# Reshaping a minibinder against an archaeal MPN domain

The target was an MPN domain-containing protein from unclassified Theionarchaea, possibly just one domain of it: MTQTATKLLNTFDGHLKDLFSASIEELLQVEGIEFLKACQIKAGFELVKRTASFCEEDHPFINSTDDVVTLVGPHMMYLHQEEFKVLLLDSRNRLIRYHTVSIGSLDTTLVHPRDVFRPAIAASAASIILVHNHPSGDPTPSEQDILLTRELCMCSKVVCIDILDHVIIGFTDYTSMKLRELM

The starting design was a 67-residue minibinder: MTKKERALLKPEHYLELFKDVSPEELERGLRFNFGRARASGEKSEAEKASLDEKERVFAEVVEIKKQ

Predicted structure:
Amino acid sequence: MTQTATKLLNTFDGHLKDLFSASIEELLQVEGIEFLKACQIKAGFELVKRTASFCEEDHPFINSTDDVVTLVGPHMMYLHQEEFKVLLLDSRNRLIRYHTVSIGSLDTTLVHPRDVFRPAIAASAASIILVHNHPSGDPTPSEQDILLTRELCMCSKVVCIDILDHVIIGFTDYTSMKLRELM
Amino acid sequence: MTKKERALLKPEHYLELFKDVSPEELERGLRFNFGRARASGEKSEAEKASLDEKERVFAEVVEIKKQ
């Protein structure tokens, strides 16, 4: 365990994300790991992922950008396509649920205000947080991201559902559009 | 409210926005959203009037959908 575990971590430069995403073939490249052991490692990682999801609070409080990233980052940082999600929050900033608005190209024509605010009304959300990923891994907001966010913010004021932030997920980093004063 | 926001404050806009939302869900959302907005912090008379106008339009939309 100890020597093999050290070799695994060294092979992936201590990056647990890469280790958790490794294929069986990549695991077999590590000295001391044969096919059965690689399968056991993958099964163990899958069990940890499922146990963590099962044990996670269904309705966590979302009080910071870090809370958003903790909630959705593990699922969104690996995506090969852009996905746009809305976190629906109650008046105490507890997560009611999140909702995927769009998968694929994101521009102002693919994310319409009704796709954001309809689920928010249905859930009786007091506020929402917008989240999307950049498959490039670079969380820098594009001009289109900024224009979409400002359009959604204008609509939010009319329907009285606050947009608290728009968080962009990269590989190892993220951007808060609120903290960057882009909304 | 800005002029752009006032232009969006029309029943037709809300009817399109919430076309697939039941009147019961919309009415519940109305009470919740505006109740929360009125309870948060002190408000100027202009802010109160803005909330009153928004709530009135929303309530009209709920009544239309009940027809």
């Amino acid at each position: 365990m100890t020597q093999t575990a050290t070799k695994l971590l060294n092979t992936f430069d201590g990056h647990l994300k890469d280790l958790f995403s490794a294929s069986i073939e990549e695991l077999l490249q590590v000295e001391g790991i044969e096919f059965l052991k690689a399968c056991q490692i993958k099964a163990g990682f899958e069990l940890v992922k499922r146990t963590a999801s099962f044990c996670e609070e269904d309705h966590p409080f979302i009080n910071s950008t870090d809370d958003v990233v903790t909630l959705v980052g593990p699922h969104m940082m690996y995506l090969h396509q852009e996905e746009f999600k809305v976190l629906l929050l109650d008046s105490r900033n507890r997560l009611i649920r999140y909702h995927t608005v769009s998968i694929g190209s994101l521009d102002t024509t693919l994310v319409h205000p009704r796709d954001v605010f309809r689920p928010a009304i249905a859930a009786s959300a007091a506020s929402i947080i917008l989240v999307h990923n950049h498959p490039s891994g670079d969380p820098t907001p594009s001009e289109q991201d900024i224009l979409l966010t400002r359009e959604l913010c204008m609509c939010s004021k009319v329907v009285c559902i606050d947009i608290l932030d728009h968080v962009i997920i990269g590989f190892t980093d993220y951007t808060s559009m609120k903290l960057r004063e882009l909304m | 409210m800005t002029k752009k926001e006032r232009a969006l404050l029309k029943p037709e806009h809300y009817l399109e926005l919430f076309k697939d939302v039941s009147p019961e869900e919309l009415e519940r959302g109305l009470r919740f959203n505006f109740g929360r907005a009125r309870a948060s912090g002190e408000k100027s008379e202009a802010e109160k009037a803005s909330l009153d106008e928004k709530e009135r339009v929303f309530a009209e939309v709920v009544e239309i959908k009940k027809q």

The target site comprised helical residues from Pro113 to Ala122 and Met154 to Val159, loop residues Ser124, Ala125, Cys160 and Ile161, and Ala126 on a strand. All structures and binding outcomes here came from computation, and none was measured.

Each round altered the best design so far, called the parent, and was compared with it. The starting design had no reliable modelled position on the target.

## The binder's second and third helices

Round 1 changed Asn33 to Trp in the third helix, and predicted affinity fell. Neither version docked convincingly, so contacts could not explain the difference. The parent was kept.

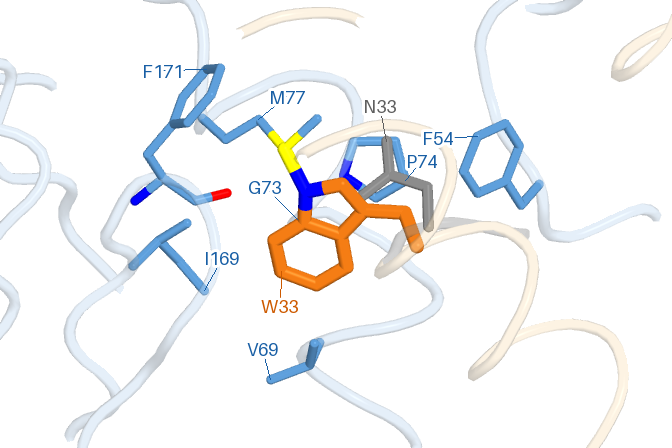
Asn33 to Trp near target Phe54, Met77 and Phe171, with the old binder laid onto the new pose, the old side chain gray, the new one orange and target residues blue. Throughout, dashed lines are the polar contacts of just the one model drawn; the text counts only contacts that most of the models share.

Following His13 to Phe in the second helix, round 2 showed greatly improved predicted binding. The binder now had a defined pose, with Phe13 against target Cys155 and Val158. A nonpolar ring probably suited this greasy patch better than polar histidine. This design became the parent.

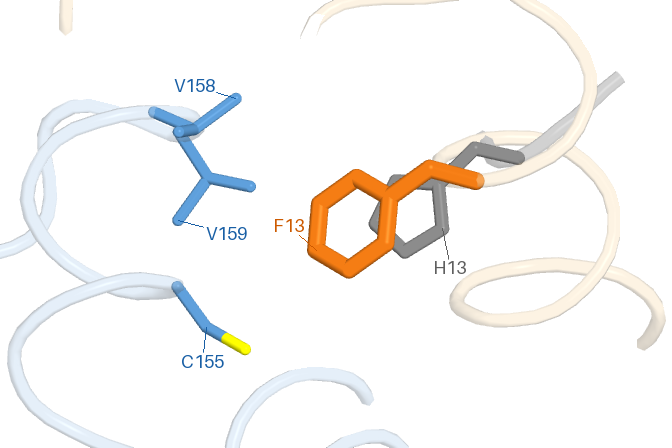
His13 to Phe, with target Cys155, Val158 and Val159.

Round 3, Arg36 to Leu in the third helix, was predicted to bind more tightly and was carried forward. Arginine had touched target Ala126 and formed a salt bridge with Asp162. Leucine lay against target Ser91 and Ala126, while binder Asn33 gained a hydrogen bond to the backbone of target Ala125. Exposed salt bridges often contribute little, and closer packing may have outweighed this one.

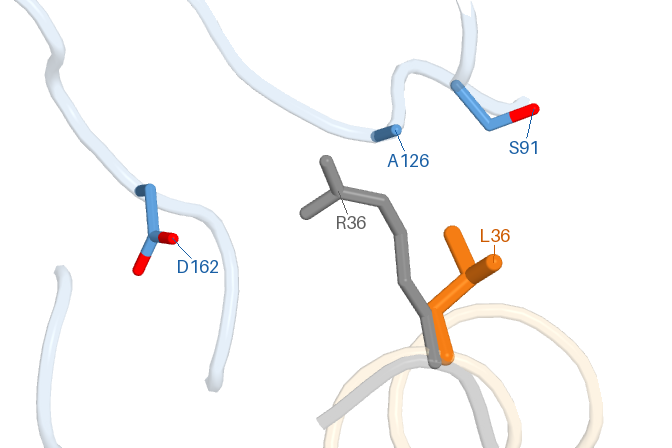
Arg36 to Leu, with target Ser91, Ala126 and Asp162.

## The binder's first helix

For Lys4 to Glu in round 4, predicted binding was steady. Both side chains rested on target Met154, suggesting that this contact did not depend on charge. Lys4 stayed.

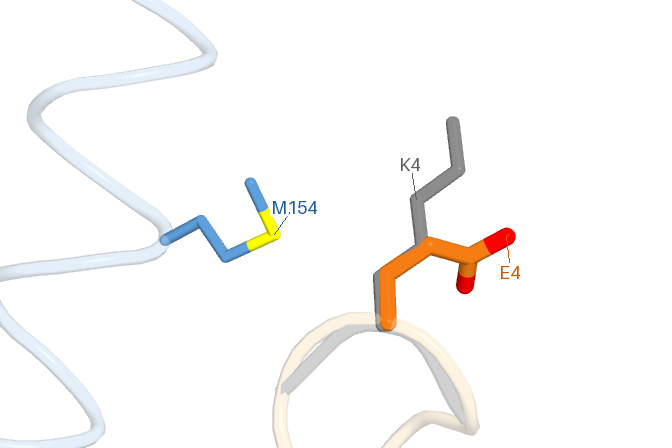
Lys4 to Glu, with target Met154.

## Around the target's Ser124 loop and Arg114 helix

When round 5 tried Asn33 to Trp on the current parent, predicted affinity fell sharply. Asparagine had hydrogen-bonded to the backbone of target Ala125 and packed against Ile161; with tryptophan, the binder lost its defined pose. The bulky ring probably could not fit where the small amide had. Asn33 was retained.

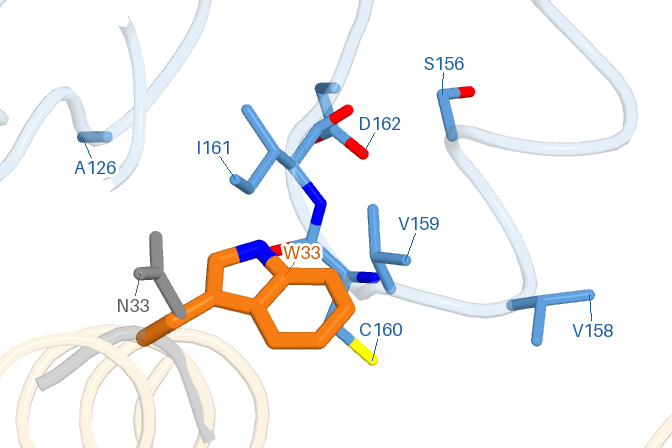
Asn33 to Trp, laid onto the parent's pose, with target residues including Ala126, Cys160 and Ile161.

Following Arg28 to Phe in the third helix, round 6 showed severely impaired modelled binding and was discarded. Arginine had hydrogen-bonded to target Ser124 and the backbones of Ile121 and Ala122. Phenylalanine, whose ring cannot donate such bonds, only grazed Ser124, and binder Asn33 lost contact with target Ile161.

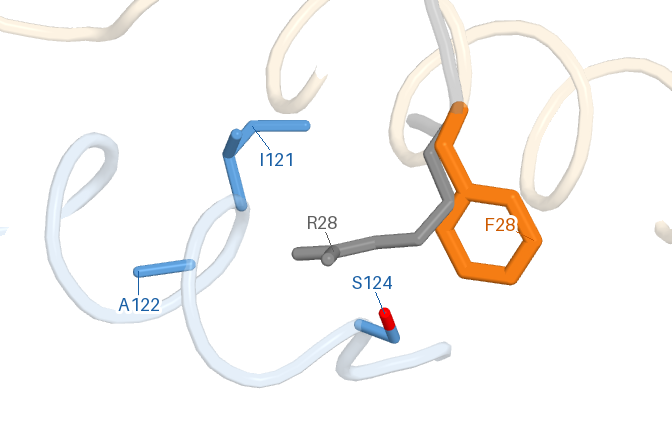
Arg28 to Phe, with target Ile121, Ala122 and Ser124.

Round 7 paired Leu17 to Tyr in the second helix with Arg28 to Lys, and was predicted to bind far more loosely. Leucine had packed against target Pro113, Arg114 and Phe117. Tyrosine traded Phe117 for His112 and added a backbone hydrogen bond to Arg118, while Lys28 made no lasting contact.

Binder Phe58 reached target Val158 and Val159, but binder Phe13 lost its packing and Tyr14 its hydrogen bond. Lysine may have been a poor substitute for arginine's branched head, though either substitution could have caused the damage. Neither was kept.

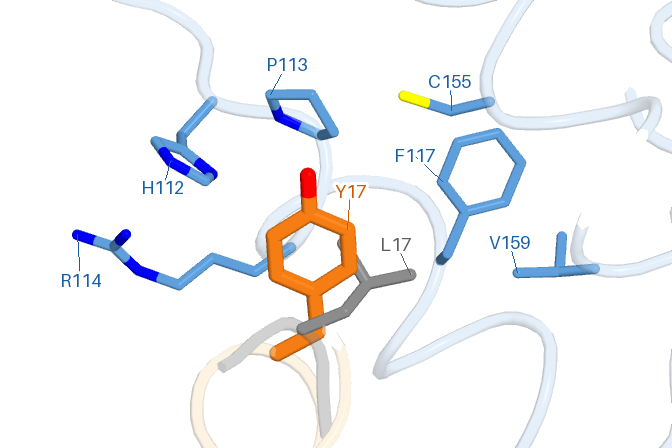
Leu17 to Tyr, with target His112, Pro113, Arg114, Phe117, Cys155 and Val159.

For Phe32 to Asn with Phe34 to Leu, both in the third helix, predicted binding in round 8 was about level. Phe32 had covered target Ser124 and Ala126, and Phe34 had met Cys160; their smaller replacements only brushed Ser124 and Cys160, respectively. Binder Asn33 and Lys54 also lost packing. Possibly in compensation, binder Glu16 and Leu17 gained backbone hydrogen bonds to target Arg118, and binder Val21 met target Ile121. The parent stood.

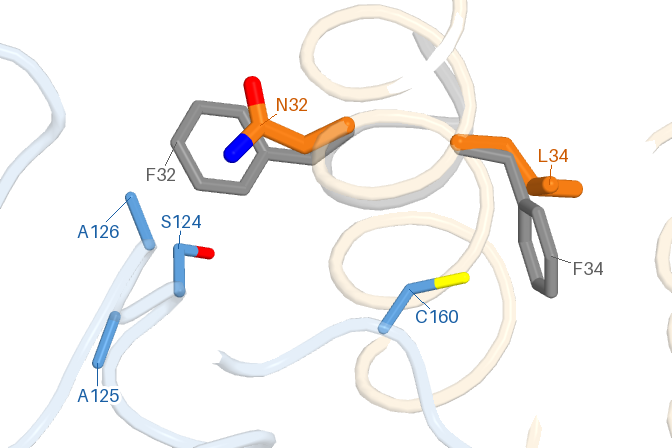
Phe32 to Asn and Phe34 to Leu, with target Ser124, Ala125, Ala126 and Cys160.

## Facing the target's Val158 and Val159

Once the binder carried Tyr14 to Asp in round 9, its predicted affinity dropped steeply. This second-helix tyrosine had packed against target Val158 and Val159 and hydrogen-bonded to the Val158 backbone. Short, charged aspartate was presumably unable to do either job, and no dependable pose remained. Tyr14 stayed.

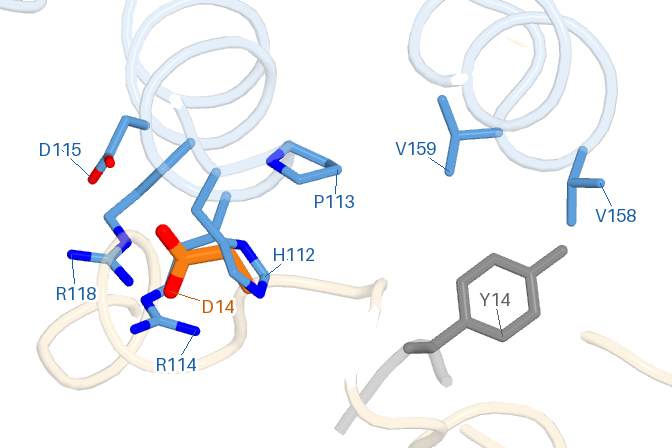
Tyr14 to Asp, laid onto the parent's pose, with target residues including Arg114, Val158 and Val159.

Following Phe18 to Gln, one helical turn along, round 10 showed much weaker predicted binding and was dropped. The ring had nestled among target Phe117, Arg118, Ile121 and Val159. With glutamine the pose became uncertain, probably because a polar amide filled this largely nonpolar space poorly.

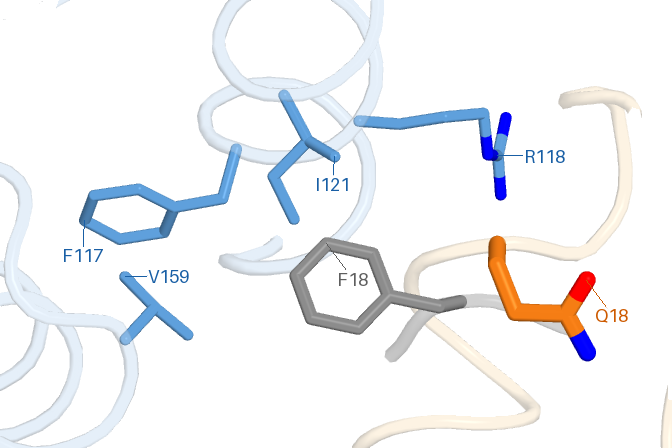
Phe18 to Gln, with target Phe117, Arg118, Ile121 and Val159.

Round 11, Phe18 to Val with Asn33 to Phe, was expected to bind far more loosely and was also set aside. The binder again lacked a clear pose. Valine offered less bulk for the space beside target Phe117, and phenylalanine could not reproduce the hydrogen bond to target Ala125. Both explanations fitted earlier rounds, but their shares could not be separated.

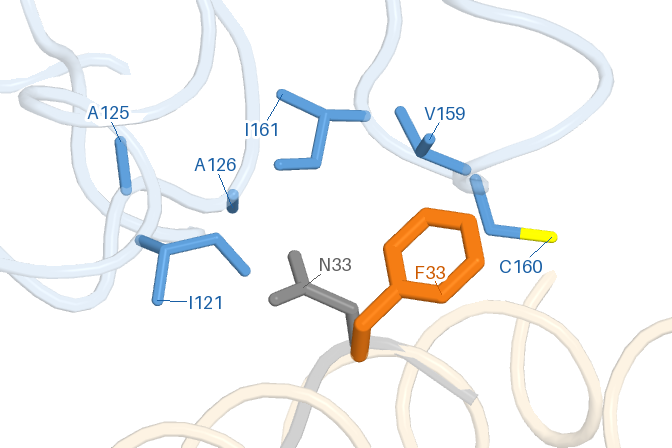
Asn33 to Phe, laid onto the parent's pose, with target residues including Ala125, Cys160 and Ile161.

For Phe13 to Ala in round 12, computed binding was much lower. Removing the ring that had covered target Cys155 and Val158 left the binder without a settled pose. Together with the original histidine, this suggested that the position needed both size and nonpolar character. Phe13 remained.

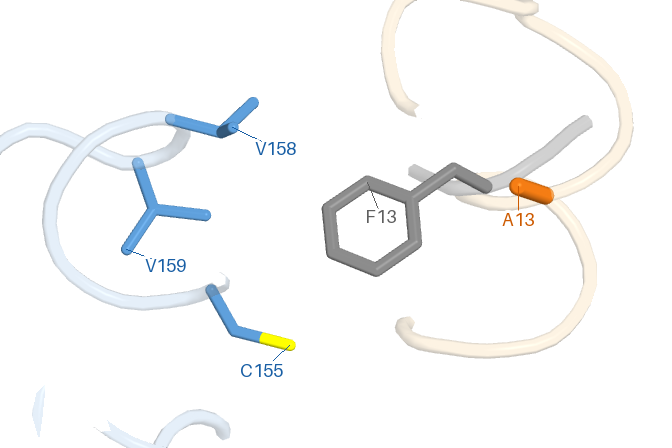
Phe13 to Ala, with target Cys155, Val158 and Val159.

## The flanks of the interface

When round 13 combined Phe34 to Leu with Phe58 to Met in the fourth helix, predicted affinity rose, giving a new parent. Leu34 touched target Cys160 more lightly than phenylalanine had. Met58 skimmed target Val158 and Val159, where Phe58 had made no steady contact, and binder Lys54 gained packing against target Cys160. The more flexible side chains may have let the helices settle closer. Neither was tested alone, so the gain belonged to the pair.

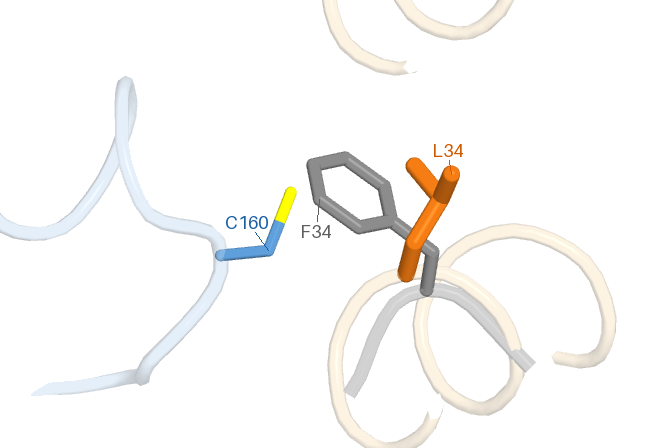
Phe34 to Leu, with target Cys160.

Following Leu8 to Arg in the first helix and Asp20 to Tyr in a loop, round 14 showed essentially unchanged predicted binding. Like leucine, Arg8 touched target Met154, but it exchanged packing on Val158 for a salt bridge with Glu151. Asp20 had packed against target Arg118 and made a backbone hydrogen bond with it; Tyr20 leaned on Arg114 instead. Binder Phe18 also lost contact with target Arg118. Gains and losses may have cancelled, and the parent was kept.

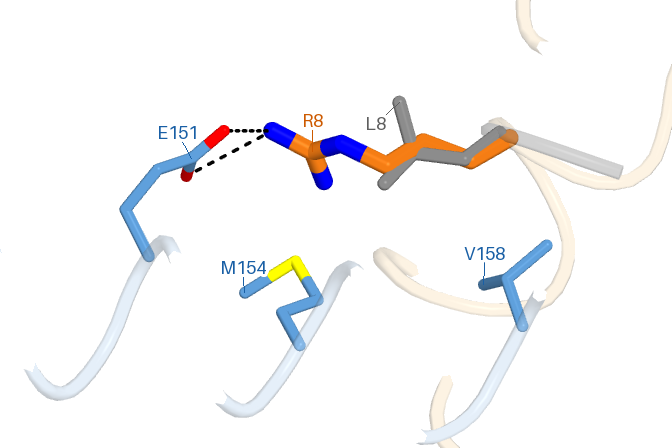
Leu8 to Arg, with target Glu151, Met154 and Val158.

Round 15, Asp20 to Asn, was predicted to be about indistinguishable from the parent and was not adopted. Asparagine made only slight contact with target Arg118, but binder Glu16 and Leu17 gained backbone hydrogen bonds to it. The negative charge at position 20 therefore seemed dispensable.

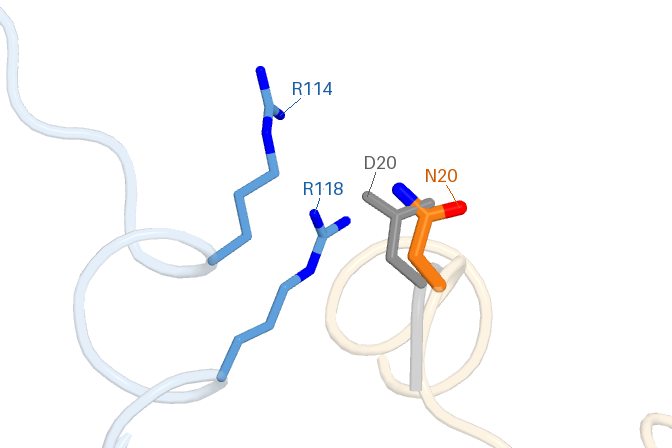
Asp20 to Asn, with target Arg114 and Arg118.

## The whole interface

The best design came from round 13 and carried His13 to Phe, Phe34 to Leu, Arg36 to Leu and Phe58 to Met. It had a confidently modelled interface and far better predicted binding than the start.

Its sequence was: MTKKERALLKPEFYLELFKDVSPEELERGLRFNLGLARASGEKSEAEKASLDEKERVMAEVVEIKKQ

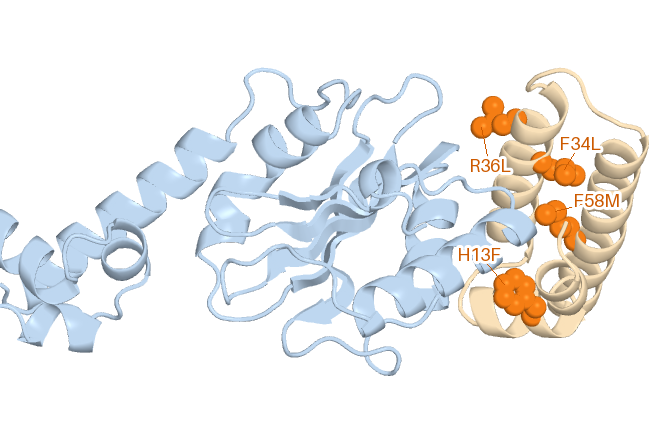
The final complex, with the target pale blue, the binder pale orange and side chains that differ from the start as orange spheres.

The predictions favored large aromatic side chains on the binder's second helix: Phe13 against target Cys155 and Val158, Tyr14 packing and hydrogen-bonding at Val158, and Phe18 among Phe117, Ile121 and Val159. On the third helix, they favored hydrogen-bond donors, with Arg28 at target Ser124 and compact Asn33 at the Ala125 backbone. They also preferred nonpolar Leu36 beside target Ala126, and Leu34 and Met58 as a pair.

Binder positions 4 and 20 appeared tolerant, as did 8 and 32 within paired substitutions. The changes to avoid, by these predictions, were small or polar replacements for the aromatics at 13, 14 and 18, and bulky rings at 28 or 33.